Substitutions in a nanobody directed against GlnR

The target was the HTH-type transcriptional regulator GlnR from Actinomycetes: MRPLDPARGVYGISVAADLVGMSVQRLRWYESQELLDPERTAGGTRRYSEDDLYRLRRIDELLEAGLNLAGIAMVLHLQDENQDLHHQLRQQEREDRESTDENGRKRG

The starting nanobody, numbered sequentially along its chain rather than by an antibody scheme, was: QVQLQESGGGLVQAGGSLRLSCAASGRTDILIYVGWFRQAPGKEREFVTAIRVSDDTTNYADSVKGRFTISRDNAKNTAYLQMNSLKPEDTAVYYCAGITGVARSRPEFYSYWGQGTQVTVSS

Predicted complex (target, then binder):
Amino acid sequence: MRPLDPARGVYGISVAADLVGMSVQRLRWYESQELLDPERTAGGTRRYSEDDLYRLRRIDELLEAGLNLAGIAMVLHLQDENQDLHHQLRQQEREDRESTDENGRKRG
Amino acid sequence: QVQLQESGGGLVQAGGSLRLSCAASGRTDILIYVGWFRQAPGKEREFVTAIRVSDDTTNYADSVKGRFTISRDNAKNTAYLQMNSLKPEDTAVYYCAGITGVARSRPEFYSYWGQGTQVTVSS
């Protein structure tokens, strides 16, 4: 079977809640606190991805570690920024390698 | 990086309307939301509205719901803020901002900011 895209929204809110062991109200509360931003269908229905489920579990882990919601927001923000910077760095390294190949060696 | 430029500010009578524009340039593909914030003298910068770049989902502060509308023209990389039924309390410098994360109402998480445009609403 083809692996699912972990960023694609596939789960409805009730299924997502069951999968992470949380209430629907808790998922909506986290969204209202802007800790989570699930995809929506054209009709406005929330669809949760595997990445969203992972993020929900991370929120619970950080709460158990003693962070309040403001601290959790900051940790998640820094983690998102770190991932974006790593993506940018890998992209720059790829572009630099391609430029050197064009200038220095014929590509086989 | 991303550059943001506001335009359209000015003086308007209470009850009037104004349309602000925010032109984005540079690596705009990294933005998740484009938002508008405002700051009156002596006050903290406050959230007004934001729009998700991927699907135009909108979010509004309670104080502006029903009066302000955010929209985007994707081809021009430009966001618009239509402000109707303006009140003297809306007087502020309005800032366009861009964020690469999901905390769209939190100004401390926005990495890219315009220089601001003054909106003054007279009674």

All structures and changes in binding described here came from computation, not from measurement.

Variant 1. The substitution p.Arg52Leu, in CDR2 of the starting template, was predicted to destabilize the complex severely. Arg52 had formed a salt bridge with Asp37 in a loop of the target, whereas leucine made no lasting contact. The binder's Arg104 also lost its salt bridge to Asp37. A shorter, uncharged side chain probably left this carboxylate poorly compensated, and the template was retained.

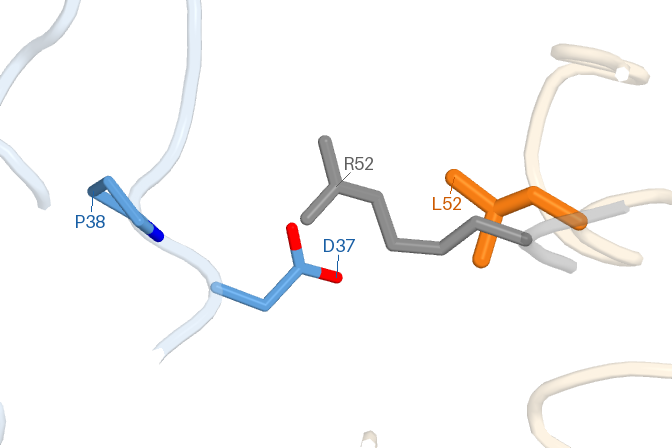
The site of p.Arg52Leu near target Asp37 and Pro38, with the old side chain in gray, the new one in orange and target residues in blue. Dashes in these pictures mark polar contacts in a single prediction; the text counts only contacts that most of the models share.

Variant 2. In CDR3, p.Arg104His was predicted to be neutral. Histidine gave up the salt bridges from arginine to target Glu34 and Asp37, but still lay against Glu34 and kept the backbone hydrogen bond to it. This suggested that charge mattered less here than at binder position 52. With no advantage gained, Arg104 stayed.

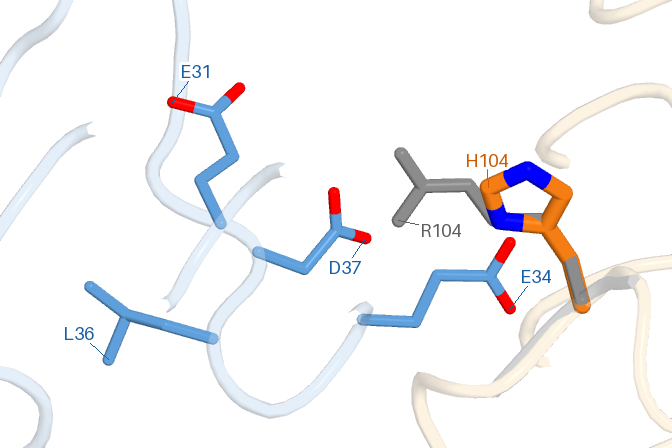
The substitution p.Arg104His beside target Glu31, Glu34, Leu36 and Asp37.

Variant 3. With p.Arg52Tyr, the nanobody was far less likely to bind, by the model. No reliable placement on the target emerged, so new contacts could not be assessed. Tyrosine is large and can donate a hydrogen bond, but like leucine it lacks a positive charge. Both results pointed to the salt bridge with target Asp37 as an anchor, and Arg52 was kept.

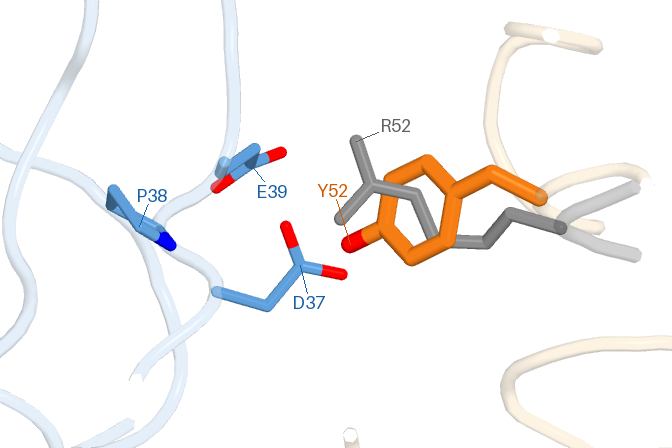
Binder position 52 in p.Arg52Tyr, with target Asp37, Pro38 and Glu39.

Variant 4. The CDR1 substitution p.Ile30Ser was expected to enhance affinity. Isoleucine had made no persistent contact, while serine grazed Asp84 on a target helix, and the binder's Thr100 came to rest against that same aspartate. A small polar side chain may have suited this acidic surface better than a branched hydrocarbon, allowing a closer approach. This variant became the template.

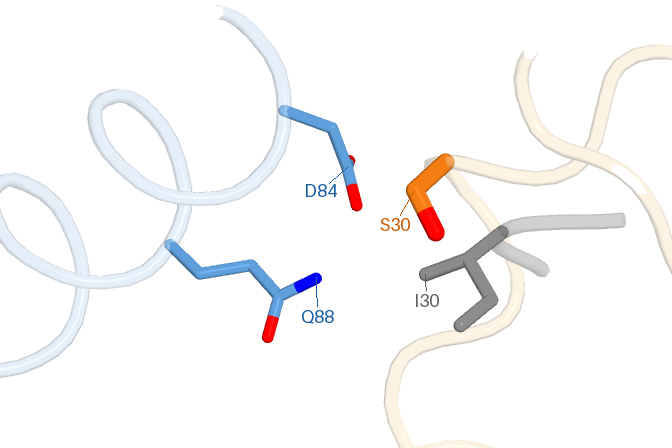
The substitution p.Ile30Ser near target Asp84 and Gln88.

Variant 5. Introducing p.Gly101Thr into CDR3 was predicted to be deleterious. Glycine had only brushed target Asp80, and threonine formed a hydrogen bond to it, but the neighboring binder residue Thr100 lost its contact with target Asp84. Glycine permits backbone conformations that are difficult for a beta-branched residue, so the new bond may have come at the cost of distorting the loop. The substitution was discarded.

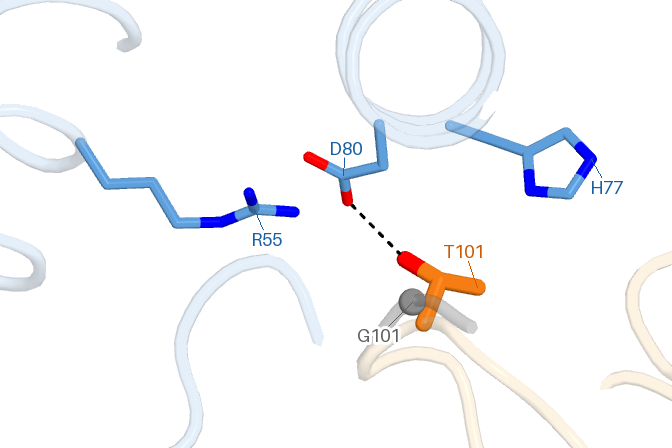
The site of p.Gly101Thr, with target Arg55, His77 and Asp80.

Variant 6. The substitution p.Arg104Pro was expected to reduce affinity. Proline still touched target Glu34, but the salt bridges and the backbone hydrogen bond were gone, and the binder's Val102 lost contact with target Leu35. Since histidine had shed the same salt bridges without penalty, the backbone was the likelier cause: proline has no amide hydrogen to donate and restricts the shape of a loop. The template kept Arg104.

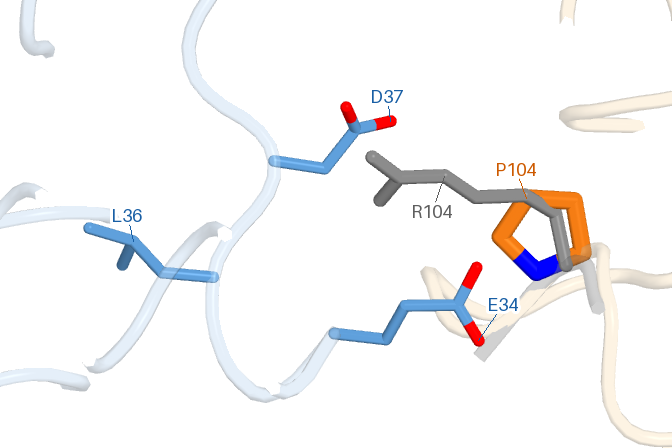
The substitution p.Arg104Pro alongside target Glu34, Leu36 and Asp37.

Variant 7. At the next CDR3 position, p.Ser105Val was predicted to be highly damaging. Serine had hydrogen-bonded to target Glu34 through both its side chain and its backbone, whereas valine merely lay against it. Elsewhere, binder Val102 gained contact with target Arg55, and binder Ser111 lost its hydrogen bond to target Glu81. Setting a nonpolar group beside a carboxylate that had been served by a hydroxyl probably accounted for much of the penalty. Ser105 was retained.

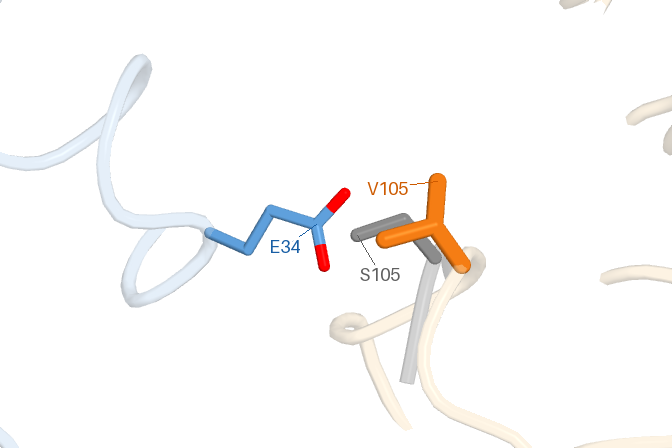
Binder position 105 in p.Ser105Val, next to target Glu34.

Variant 8. In CDR1, p.Arg27Thr was predicted to stabilize the complex. Arginine had made only glancing contact with target Gln91. Threonine nestled against target Gln88 and Gln91 and formed a backbone hydrogen bond to Gln88. The binder's Asp29 and Tyr112 also gained contacts with target His87 and Asp84, respectively, although the bond from binder Ser111 to target Glu81 was lost. The compact side chain apparently let the loop settle along the helix, and the variant was adopted as the template.

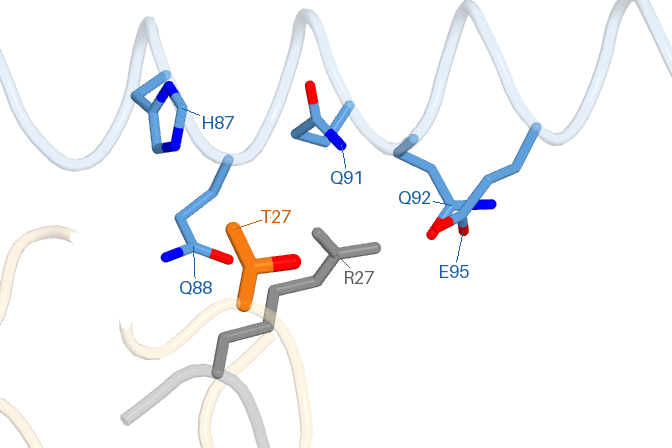
The substitution p.Arg27Thr beside target His87, Gln88, Gln91, Gln92 and Glu95.

Variant 9. The nanobody carrying p.Tyr33His in CDR1 was less likely to bind, by the model. Histidine preserved the hydrogen bond to target Asp37 but not the close fit of the tyrosine ring against it. Binder Thr27 also lost its hold on target Gln88 and Gln91. New contacts, from binder Asp55 to the backbone of target Arg40 and from binder Val102 to target Arg55, did not compensate. The smaller ring may have shifted the whole nanobody slightly, and Tyr33 was kept.

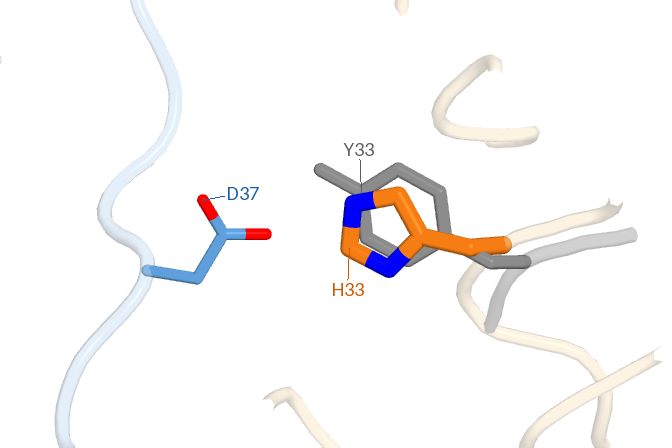
The site of p.Tyr33His, with target Asp37.

Variant 10. For p.Phe109Ser in CDR3, the prediction was a large destabilization of the complex. Phenylalanine had covered Ala73, Met74 and His77 on a target helix, and with serine the model found no dependable binding arrangement. A small hydroxyl-bearing residue could hardly bury this largely nonpolar patch, which suggested that the ring was another anchor. The template was unchanged.

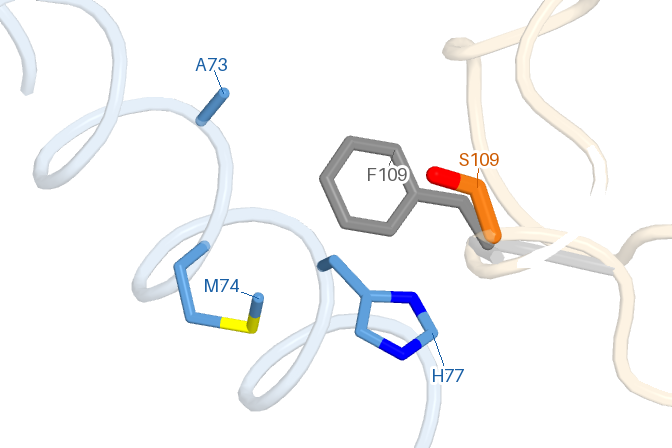
The p.Phe109Ser variant superimposed on the template's pose, with target Ala73, Met74 and His77.

Variant 11. The CDR1 substitution p.Ile32Tyr was predicted to be tolerated, without a clear benefit. Isoleucine had no consistent partner, whereas tyrosine lay against target Asp37 and hydrogen-bonded to it. Binder Val102, Ser111 and Tyr112 gained contacts with target Arg55, Glu81 and Gln88, respectively, but binder Gln1 and Thr27 lost theirs with Gln88. Gains and losses may have canceled, and the substitution was not carried forward.

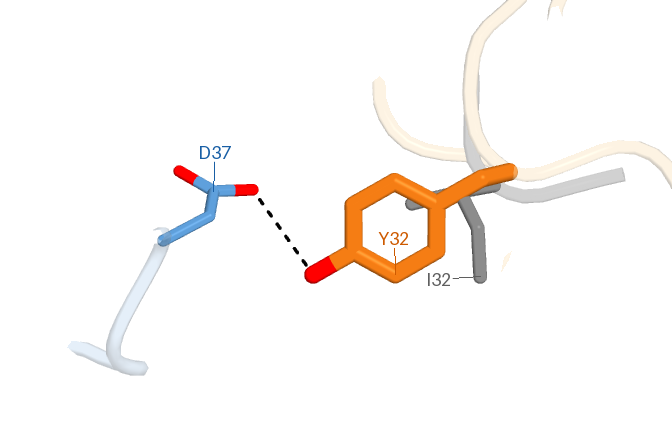
The substitution p.Ile32Tyr near target Asp37.

Variant 12. In CDR2, p.Ser54Arg was predicted to be beneficial. Serine had not engaged the target in any sustained way. The longer arginine formed salt bridges with target Asp5 and Glu39 and rested against Ala7. It also came near the like charge of target Arg8, but attraction to the carboxylates evidently outweighed that repulsion. This variant became the template.

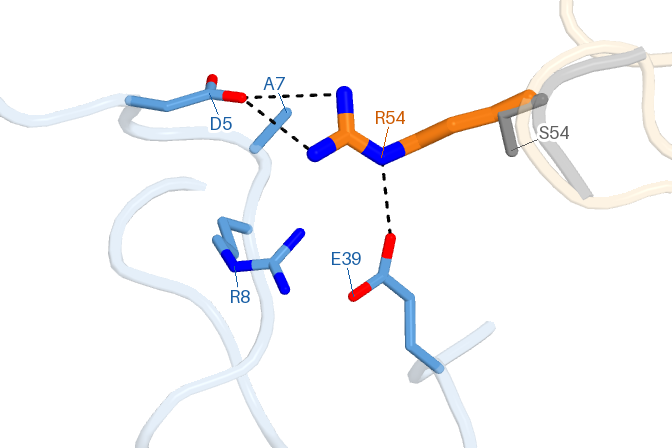
Binder position 54 in p.Ser54Arg, with target Asp5, Ala7, Arg8 and Glu39.

Variant 13. No appreciable change in affinity was expected from p.Val102Pro in CDR3. Valine had fitted against target Leu35, Leu36 and Asp37, and proline kept these contacts while adding Glu34 and Arg55. Both side chains are compact and nonpolar, which may have been all this site required. The wider contact brought no evident advantage, so Val102 remained.

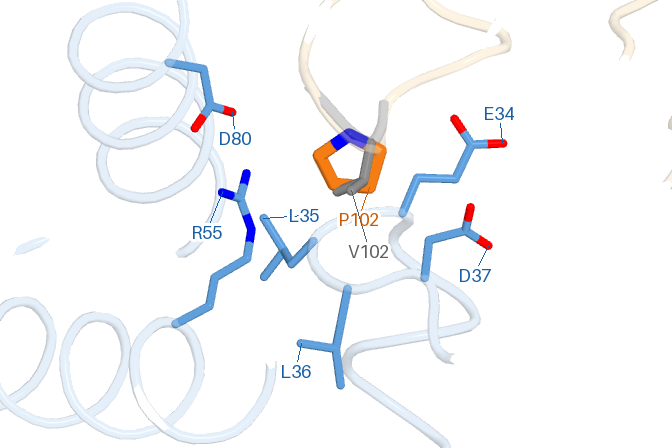
The substitution p.Val102Pro among target Glu34, Leu35, Leu36, Asp37, Arg55 and Asp80.

Variant 14. Made again, now on the template containing Arg54, p.Ile32Tyr was predicted to be neutral. Where isoleucine had stayed clear of the target, tyrosine leaned on Asp37 and hydrogen-bonded to both its side chain and its backbone. Binder Val102 again reached target Arg55. This time no offsetting loss appeared, so the contacts did not explain the lack of improvement. Asp37 may already have been well served by binder Tyr33 and Arg52. Ile32 was left in place.

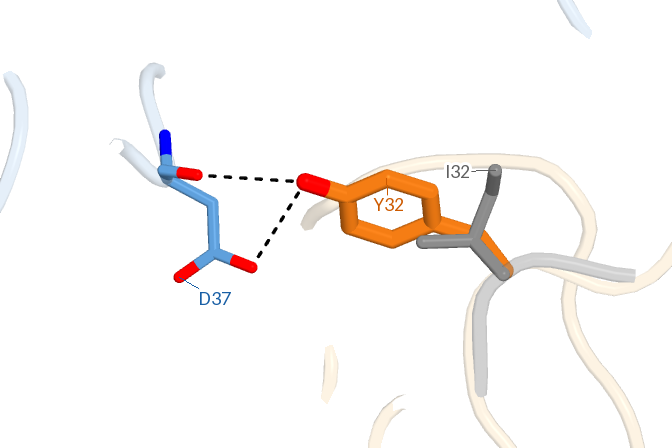
The substitution p.Ile32Tyr in the Arg54 template, with target Asp37.

Variant 15. In CDR3, p.Tyr112His was expected to reduce affinity sharply. Tyrosine had lain against target Asp84 and hydrogen-bonded to it, but histidine held no stable contact. The binder's Gln1 and Thr27 also lost their interactions with target Gln88. Histidine was probably too short to replace the phenolic side chain, loosening the neighboring contacts along the helix. The template retained Tyr112.

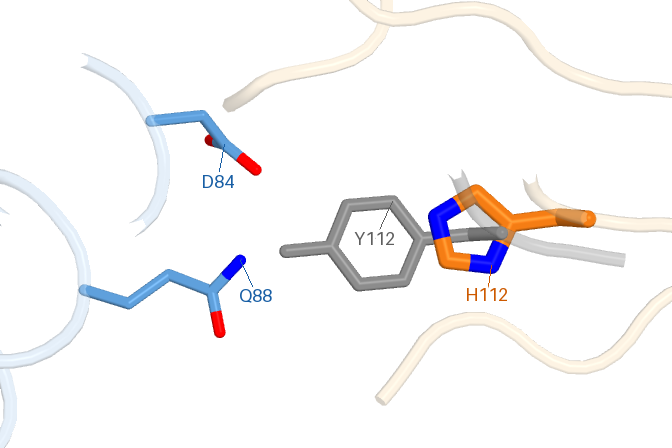
The site of p.Tyr112His, with target Asp84 and Gln88.

Variant 16. The substitution p.Phe109Trp was predicted to destabilize the complex. Tryptophan maintained contact with target Met74 and His77 but lost the contact phenylalanine had made with Ala73. The penalty was milder than with serine, consistent with a patch that favored an aromatic ring but fitted the bulkier indole less well. Phe109 was kept.

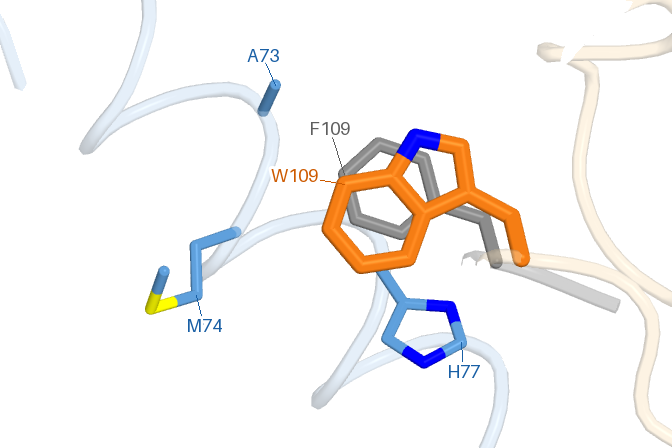
The substitution p.Phe109Trp against target Ala73, Met74 and His77.

The best design overall was variant 12, which combined p.Arg27Thr, p.Ile30Ser and p.Ser54Arg. It had a confidently modelled interface and was far more likely to bind, by the model, than the starting nanobody. Its sequence was: QVQLQESGGGLVQAGGSLRLSCAASGTTDSLIYVGWFRQAPGKEREFVTAIRVRDDTTNYADSVKGRFTISRDNAKNTAYLQMNSLKPEDTAVYYCAGITGVARSRPEFYSYWGQGTQVTVSS

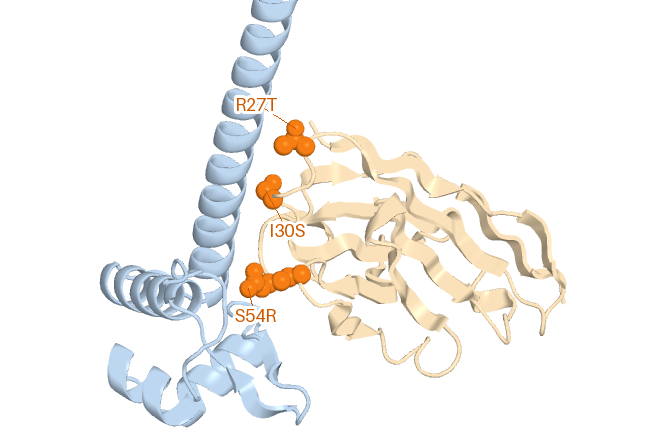
The whole final complex, with the target in pale blue, the binder in pale orange and the side chains that differ from the start as orange spheres.

On the acidic stretch of GlnR from Glu34 to Glu39, the predictions favored positive charge and hydrogen-bond donors at particular sites. Binder Arg52 and Tyr33 held target Asp37, Ser105 bonded to Glu34, and Arg54 reached Glu39 and the nearby Asp5. Binder position 104 accepted arginine or histidine, apparently provided its backbone hydrogen bond survived, while position 102 accepted either valine or proline.

Along the target's helical surface from Ala73 to Gln91, the predictions favored phenylalanine at binder position 109 for the Ala73, Met74 and His77 patch, and tyrosine at 112 for Asp84. Small polar residues suited binder positions 27 and 30. In the final model, Thr27 lay against target Gln88 and Gln91, and Ser30 hydrogen-bonded to Asp84.

The predictions argued against removing the charge at binder position 52, replacing the hydroxyl at 105 with a nonpolar group, placing proline at 104 or threonine at 101, shrinking either Tyr33 or Tyr112 to histidine, and making residue 109 much smaller or larger. Added contacts alone, as at positions 32, 101 and 102, were not enough to raise the predicted affinity.